Substitutions in a minibinder against V-type ATP synthase subunit H

Target, V-type ATP synthase subunit H from Poribacteria bacterium: MVNESIDKIKKVEEEVKDLLKKAQNDADRIIREARERSAKIIEDARKQASEESKAINKDAELEAEKEIALLREKNQAEIDSLRSIAESNIPKAASFIIGRIIG

Starting minibinder: MSKKEKKEEKNKKIAEAYEMAAEVFEEEAEELEEKIKNTDDPEEIKILKEALEIVYDFMDENLEMAAEALS

In silico complex, binder last:
Amino acid sequence: MVNESIDKIKKVEEEVKDLLKKAQNDADRIIREARERSAKIIEDARKQASEESKAINKDAELEAEKEIALLREKNQAEIDSLRSIAESNIPKAASFIIGRIIG
Amino acid sequence: MSKKEKKEEKNKKIAEAYEMAAEVFEEEAEELEEKIKNTDDPEEIKILKEALEIVYDFMDENLEMAAEALS
């Protein structure tokens, strides 16, 4: 009778101990999962920002290349125009001599 | 948008990400607070309160990082 009461108390104590251990494990899991979720959010944002920075730099490079190409075309057209004007101002005899040399 | 404006938008998005991360911890803090409210065992309450403190520390850290991203 007394021994049965002691055994019941010990069983209840062990059951409580197991429940508290489970509570600690659940608390640890909650913290770990929250950290994993938040780290994923930060990681994804950093990746997106890095990809956007690379795209911005590439677009700026392409824009600069287009502007350089347009300036090169403008300069070439200006050179061609100046050459045409200079050729029209050369006396006819000089034009004949230049044509014979190139010939 | 200018290059300066695009950098500021990037920093704002990083700050928003840290704020979202802080919200994850705030949600878990609310869950832990509800568990504490519904629990009568003093030792279980102690375990949950210790976890709650850790979660609030992480929340505060992410809010600090959000502020840093904007500075």
């Amino acid at each position: 009778m007394v021994n049965e009461s002691i055994d019941k108390i010990k069983k209840v104590e062990e059951e409580v101990k197991d429940l508290l251990k489970k509570a600690q494990n659940d608390a640890d899991r909650i913290i770990r999962e929250a950290r994993e979720r938040s780290a994923k959010i930060i990681e994804d944002a950093r990746k997106q920002a890095s990809e956007e920075s690379k795209a911005i730099n590439k677009d700026a490079e392409l824009e600069a290349e287009k502007e350089i190409a347009l300036l090169r075309e403008k300069n070439q057209a200006e050179i061609d125009s100046l050459r045409s004007i200079a050729e029209s101002n050369i006396p006819k005899a000089a034009s004949f001599i230049i044509g014979r040399i190139i010939g | 948008m200018s290059k300066k404006e695009k950098k500021e938008e990037k920093n704002k998005k990083i700050a928003e990400a840290y704020e979202m991360a802080a919200e994850v911890f705030e949600e878990e803090a609310e869950e832990l607070e509800e568990k504490i409210k519904n629990t009568d065992d003093p030792e279980e309450i102690k375990i949950l309160k210790e976890a709650l403190e850790i979660v609030y520390d992480f929340m505060d850290e992410n809010l600090e990082m959000a502020a840093e991203a904007l500075s």

However plausible they look, the structures and binding effects here were all predicted, not measured.

Design 1. K7F replaced a lysine in the binder's first helix that had no lasting contact with the target. Predicted affinity increased relative to the starting sequence. F7 lay against target S53 and I56, probably because an aromatic ring covers an exposed isoleucine better than a flexible, charged chain does. This design became the parent sequence.

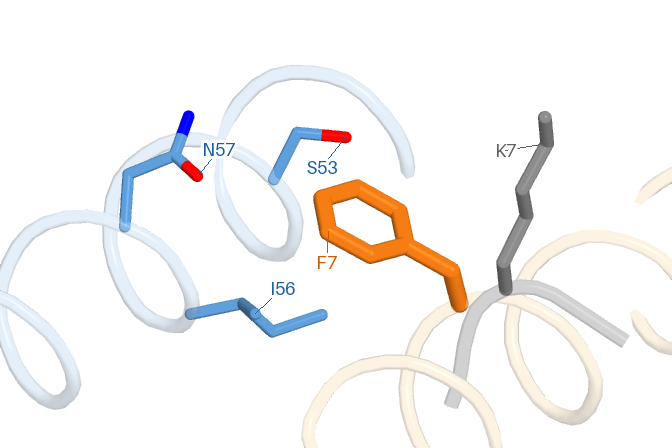
K7F beside target S53, I56 and N57, with the old side chain in gray, the new one in orange and target residues in blue. Throughout, dashed lines are the polar contacts of just the one model drawn; the discussion ignores those that don't recur across predictions.

Design 2. F58E changed a second-helix phenylalanine that rested on target R35. The substitution made for a better predicted binder than the parent sequence. E58 formed a salt bridge with that arginine, so the benefit may have come from charge pairing, from removing a bulky ring at a polar site, or both. It was carried forward.

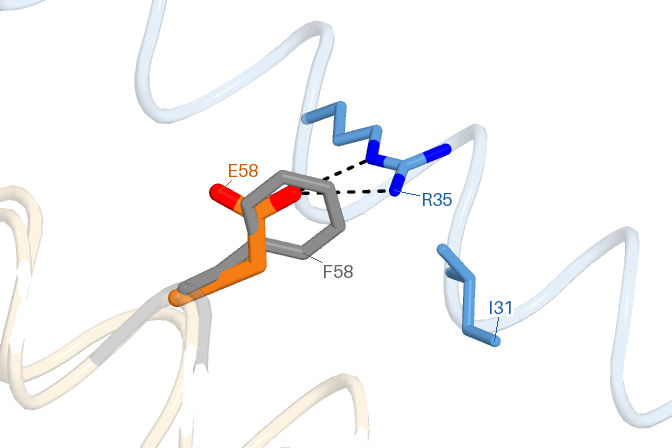
F58E with target I31 and R35.

Design 3. F7K+A21Q+V24D altered the first helix, where F7 met target S53 and I56, A21 met target S38 and I42, and V24 met target A34 and R37. The computed binding call was a large loss, and the parent sequence stayed. No reliable bound structure emerged, leaving no new contacts to inspect. Giving up the ring, crowding a snug site and burying a carboxylate could each have contributed.

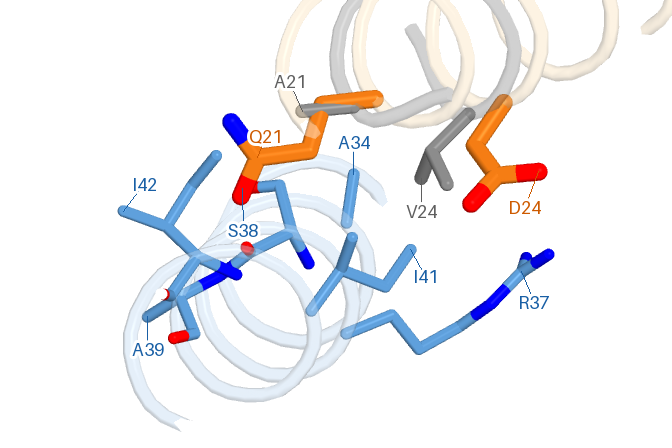
A21Q and V24D laid onto the parent sequence's pose, near target A34, R37, S38, I41 and I42.

Design 4. F7W enlarged the binder ring that covered target S53 and I56. Predicted affinity roughly matched that of the parent sequence. W7 reached the same residues, which suggested that phenylalanine already covered the useful surface. The binder kept F7.

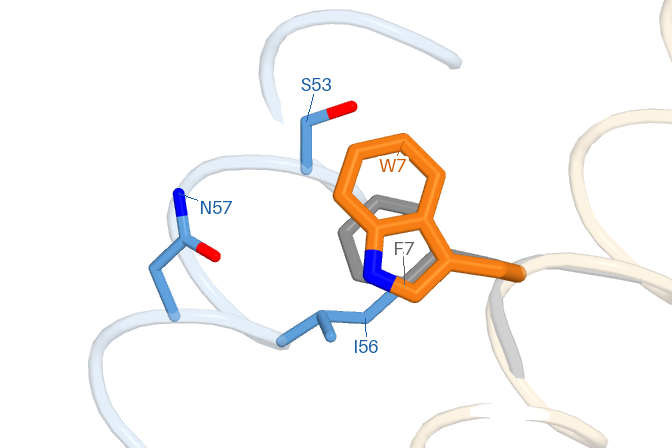
F7W with target S53, I56 and N57.

Design 5. K10V+I14L+E28A changed three first-helix residues. K10 had touched target A49 and hydrogen-bonded to target S53, I14 had also touched target A49, and E28 had met target I30 while pairing with target R37. Together the substitutions made for a better modelled binder and became the new parent sequence. V10 stayed on target A49, L14 settled against target A45 and R46, and A28 only grazed target I30 and A34. Elsewhere, binder E31 gained contact with target I30 and a salt bridge to target R29, while binder K35 paired with target D26. Aliphatic chains may have suited the alanine-rich patch, but no single substitution could be credited.

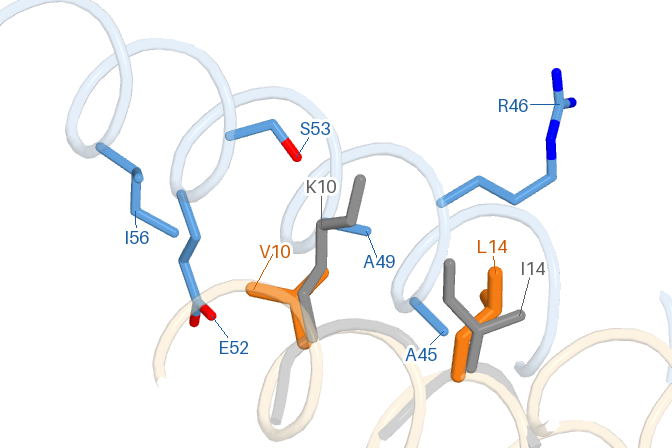
K10V and I14L near target A45, R46, A49 and S53.

Design 6. F25L+K35S+E43M spanned both binder helices. F25 had lain across target A34, R35 and S38, K35 had met target I30 and paired with target D26, and E43 had touched target L20. The predicted binding call was no real change, and the set was not kept. L25 only brushed target A34 and S38, S35 lost steady contact, M43 stayed on target L20, and binder L32 picked up target A27. Removing the lysine cost a salt bridge but also took a positive charge away from target R29, and these effects may have cancelled.

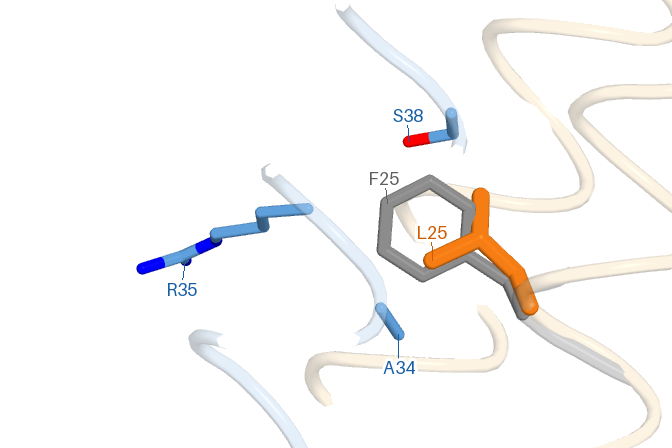
F25L, from the combined design, with target A34, R35 and S38.

Design 7. F25L alone replaced the ring lying across target A34, R35 and S38. Computed affinity was about level with the parent sequence, so F25 stayed. Leucine again made only glancing contact, while binder V24 reached target S38 and binder L32 reached target A27. Those neighbors may have made up for the smaller side chain.

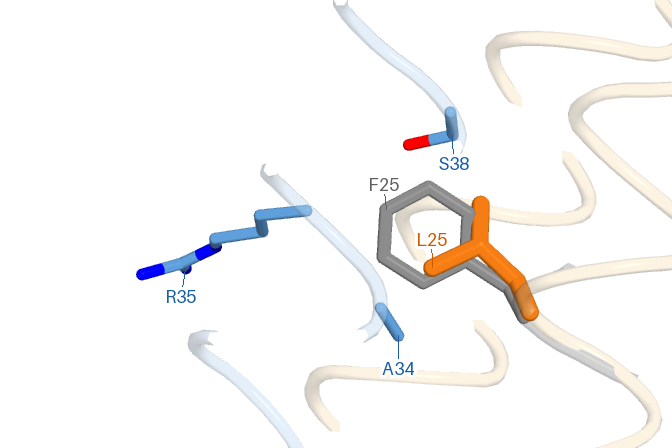
F25L alone, with target A34, R35 and S38.

Design 8. A17E replaced a first-helix alanine that skimmed target I41, I42 and A45. It made for an essentially unchanged binder in the prediction and was dropped. E17 leaned on target A45, but binder K3 and M20 lost their contacts with target I56 and I41, respectively. The longer chain seemed to trade contacts, and its charge found no partner.

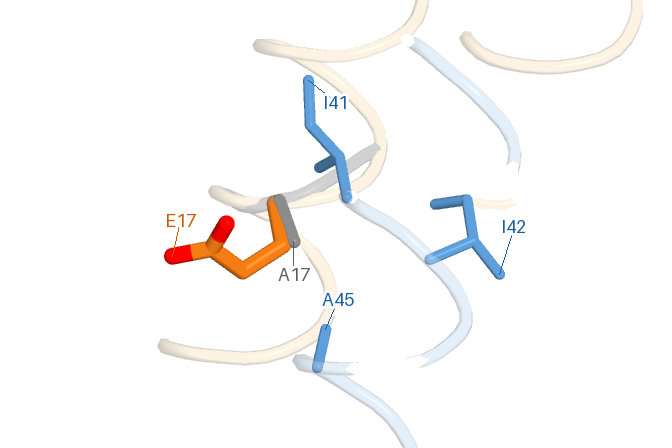
A17E with target I41, I42 and A45.

Design 9. E31L+E43F+I54M replaced binder E31, which paired with target R29 and touched target I30, along with E43 on target L20 and I54 on target I31. The modelled binding call was no appreciable change, so the parent sequence stood. Each new side chain kept its hydrophobic partner, and binder L32 and V55 reached target A27 and I31. The added nonpolar contact may have only balanced the lost salt bridge.

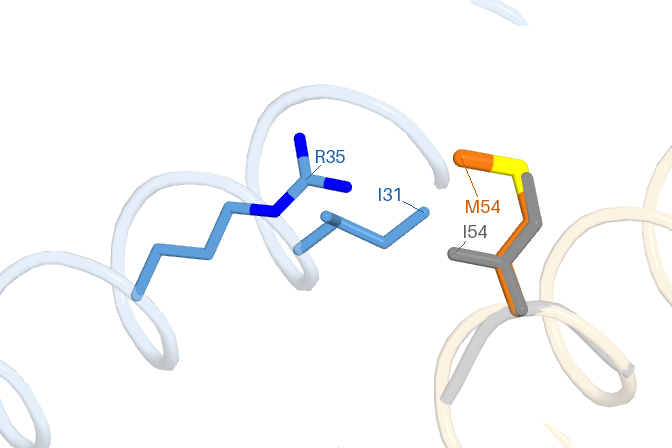
I54M with target I31 and R35.

Design 10. A51R lengthened a second-helix residue that had lightly touched target A27 and I31. Predicted affinity stayed close to that of the parent sequence, which kept A51. R51 stretched along target Q24, A27 and I31 and formed a salt bridge with target D28. Among other shifts, binder E31 lost its pairing with target R29, and binder I47 left target A23. These losses, plus the cost of ordering a long side chain, could have offset the new contacts.

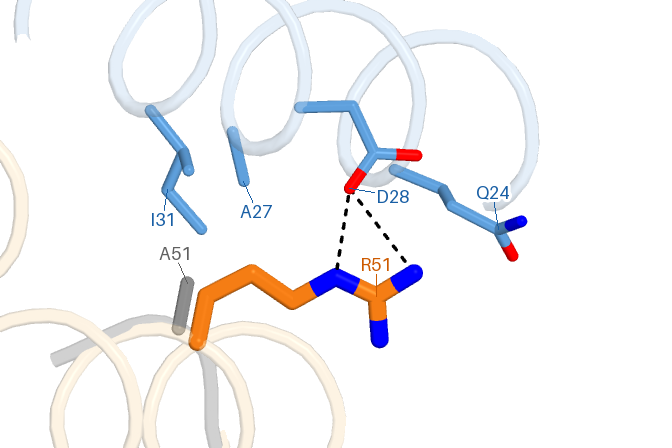
A51R with target Q24, A27, D28 and I31.

Design 11. L14E+A21K+E58M changed binder L14, which sat on target A45 and R46, binder A21, which faced target S38 and I42, and binder E58, which paired with target R35. The combination made for a worse predicted binder and was discarded. E14 held no steady contact, K21 lay against target S38, I41 and I42, and M58 touched target R35 without a salt bridge. Losing the leucine contact and placing a charge among isoleucines were plausible causes, though neither was tested alone.

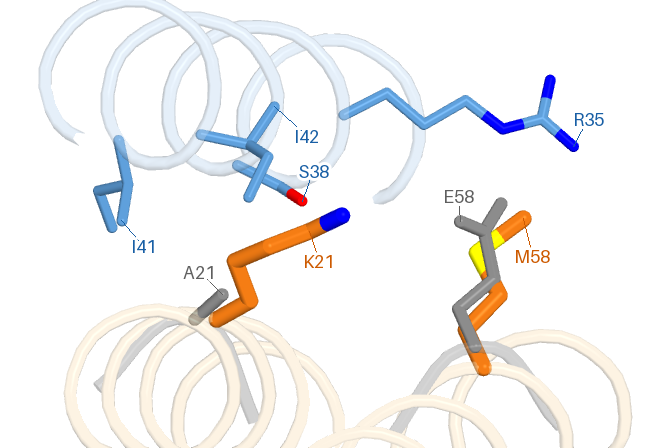
A21K and E58M with target R35, S38, I41 and I42.

Design 12. M20V shortened the first-helix side chain resting on target I41. The computed binding call was little or no change, and M20 was retained. V20 reached the same isoleucine, so a modest hydrophobic group appeared sufficient.

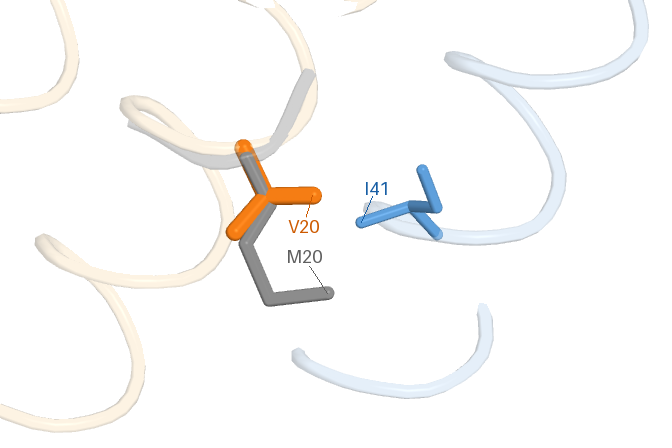
M20V with target I41.

Design 13. E31L+I47V+N62H replaced binder E31 (on target R29 and I30), binder I47 (on target L20, A23 and Q24) and binder N62 (just reaching target I42). Expected affinity about matched that of the parent sequence, which stayed. L31 kept target I30 but gave up the salt bridge, V47 kept only target Q24, H62 grazed target S38, and binder L32 gained target A27. The contacts did not clearly explain why these losses were tolerated.

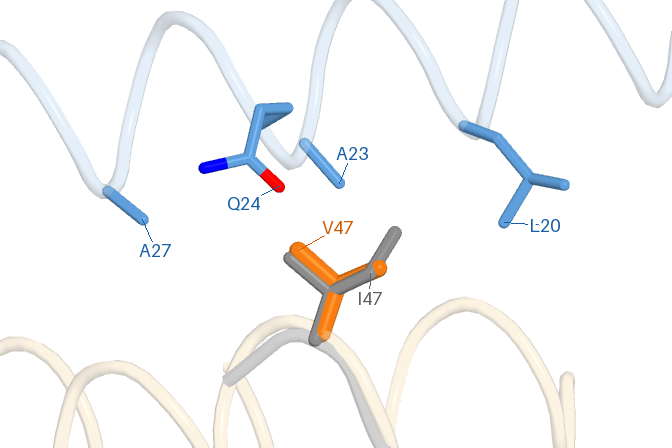
I47V with target L20, A23, Q24 and A27.

Design 14. M20W+E31W+E58A replaced the binder's methionine on target I41 and its glutamates paired with target R29 and R35. The set made for a roughly unchanged modelled binder and was not adopted. W20 lay on target I41 and W31 on target I30, while A58 had no lasting contact. Binder K35 also lost its salt bridge to target D26. Either the large rings compensated, or these salt bridges, including the one from E58, were worth little.

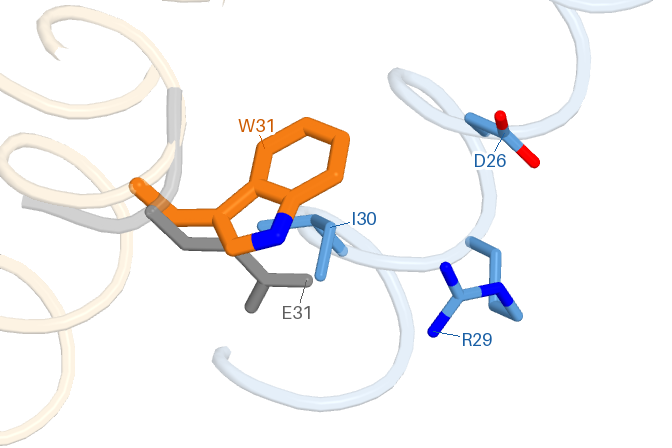
E31W with target D26, R29 and I30.

Design 15. E27Y replaced the first-helix glutamate paired with target R37. The predicted binding call was no meaningful change, and E27 stayed. Y27 found no stable partner, which suggested that the salt bridge had contributed little, as is common for ion pairs exposed to water.

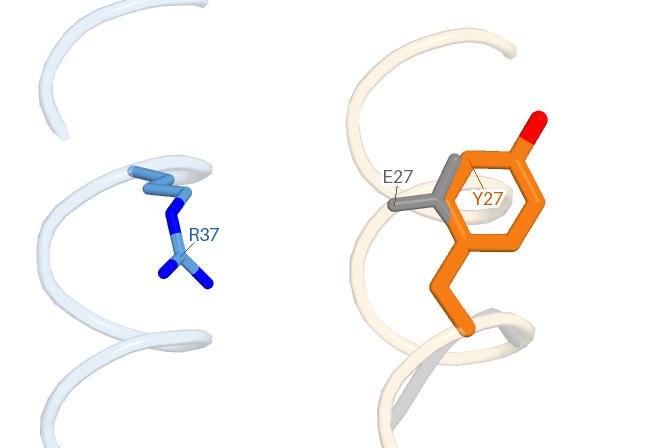
E27Y with target R37.

Design 16. N62L changed a second-helix asparagine at the fringe of target I42. Modelled affinity was about the same as for the parent sequence, which kept N62. L62 only skimmed target S38 and I42, and binder M20 slipped off target I41. The leucine probably sat too far out to bury much surface.

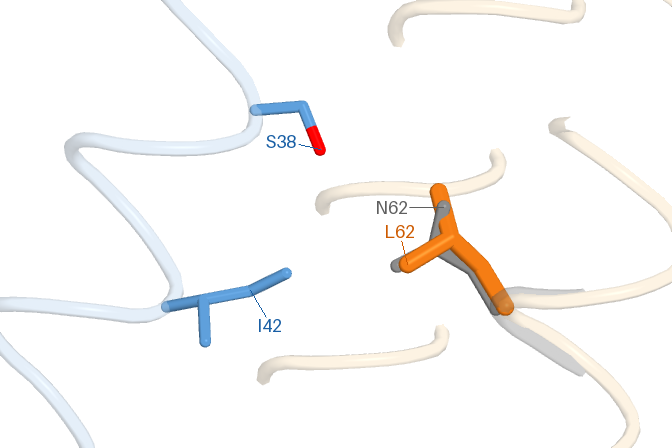
N62L with target S38 and I42.

The best overall was design 5, which carried K7F+K10V+I14L+E28A+F58E and was predicted to bind far better than the start, with a confidently modelled interface.

Final sequence: MSKKEKFEEVNKKLAEAYEMAAEVFEEAAEELEEKIKNTDDPEEIKILKEALEIVYDEMDENLEMAAEALS

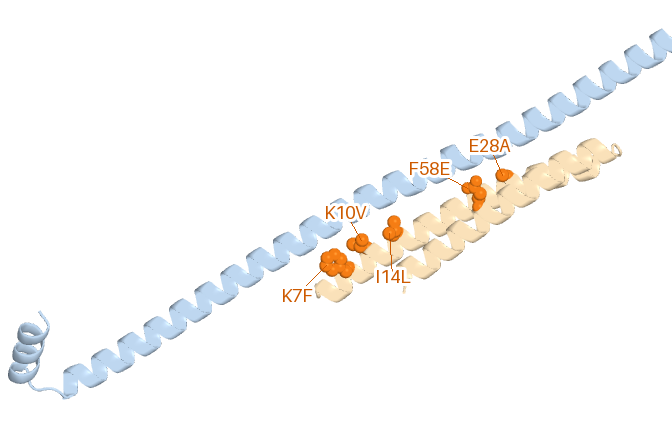
The final complex, with the target in pale blue, the binder in pale orange and the side chains that differ from the start as orange spheres.

For this target, the predictions favored a largely nonpolar stripe along the binder's first helix. That meant an aromatic residue at 7 over target S53 and I56, and aliphatic residues at 10 and 14 over target A45, R46 and A49, a pair that was favored only as tested together with binder A28. The center was held by a small residue at binder position 21 and valine at 24. On the second helix, binder I47 and I54 supplied hydrophobic contact. Glutamate was preferred to phenylalanine at 58, opposite target R35, although alanine was tolerated there in combination.

The predictions disfavored combinations that put charged or long polar side chains at binder positions 7, 14, 21 and 24, though the blame within each set was not separated. Binder positions 20 and 25 accepted other hydrophobic residues, while extra bulk or rearranged salt bridges around the edges brought no predicted gain.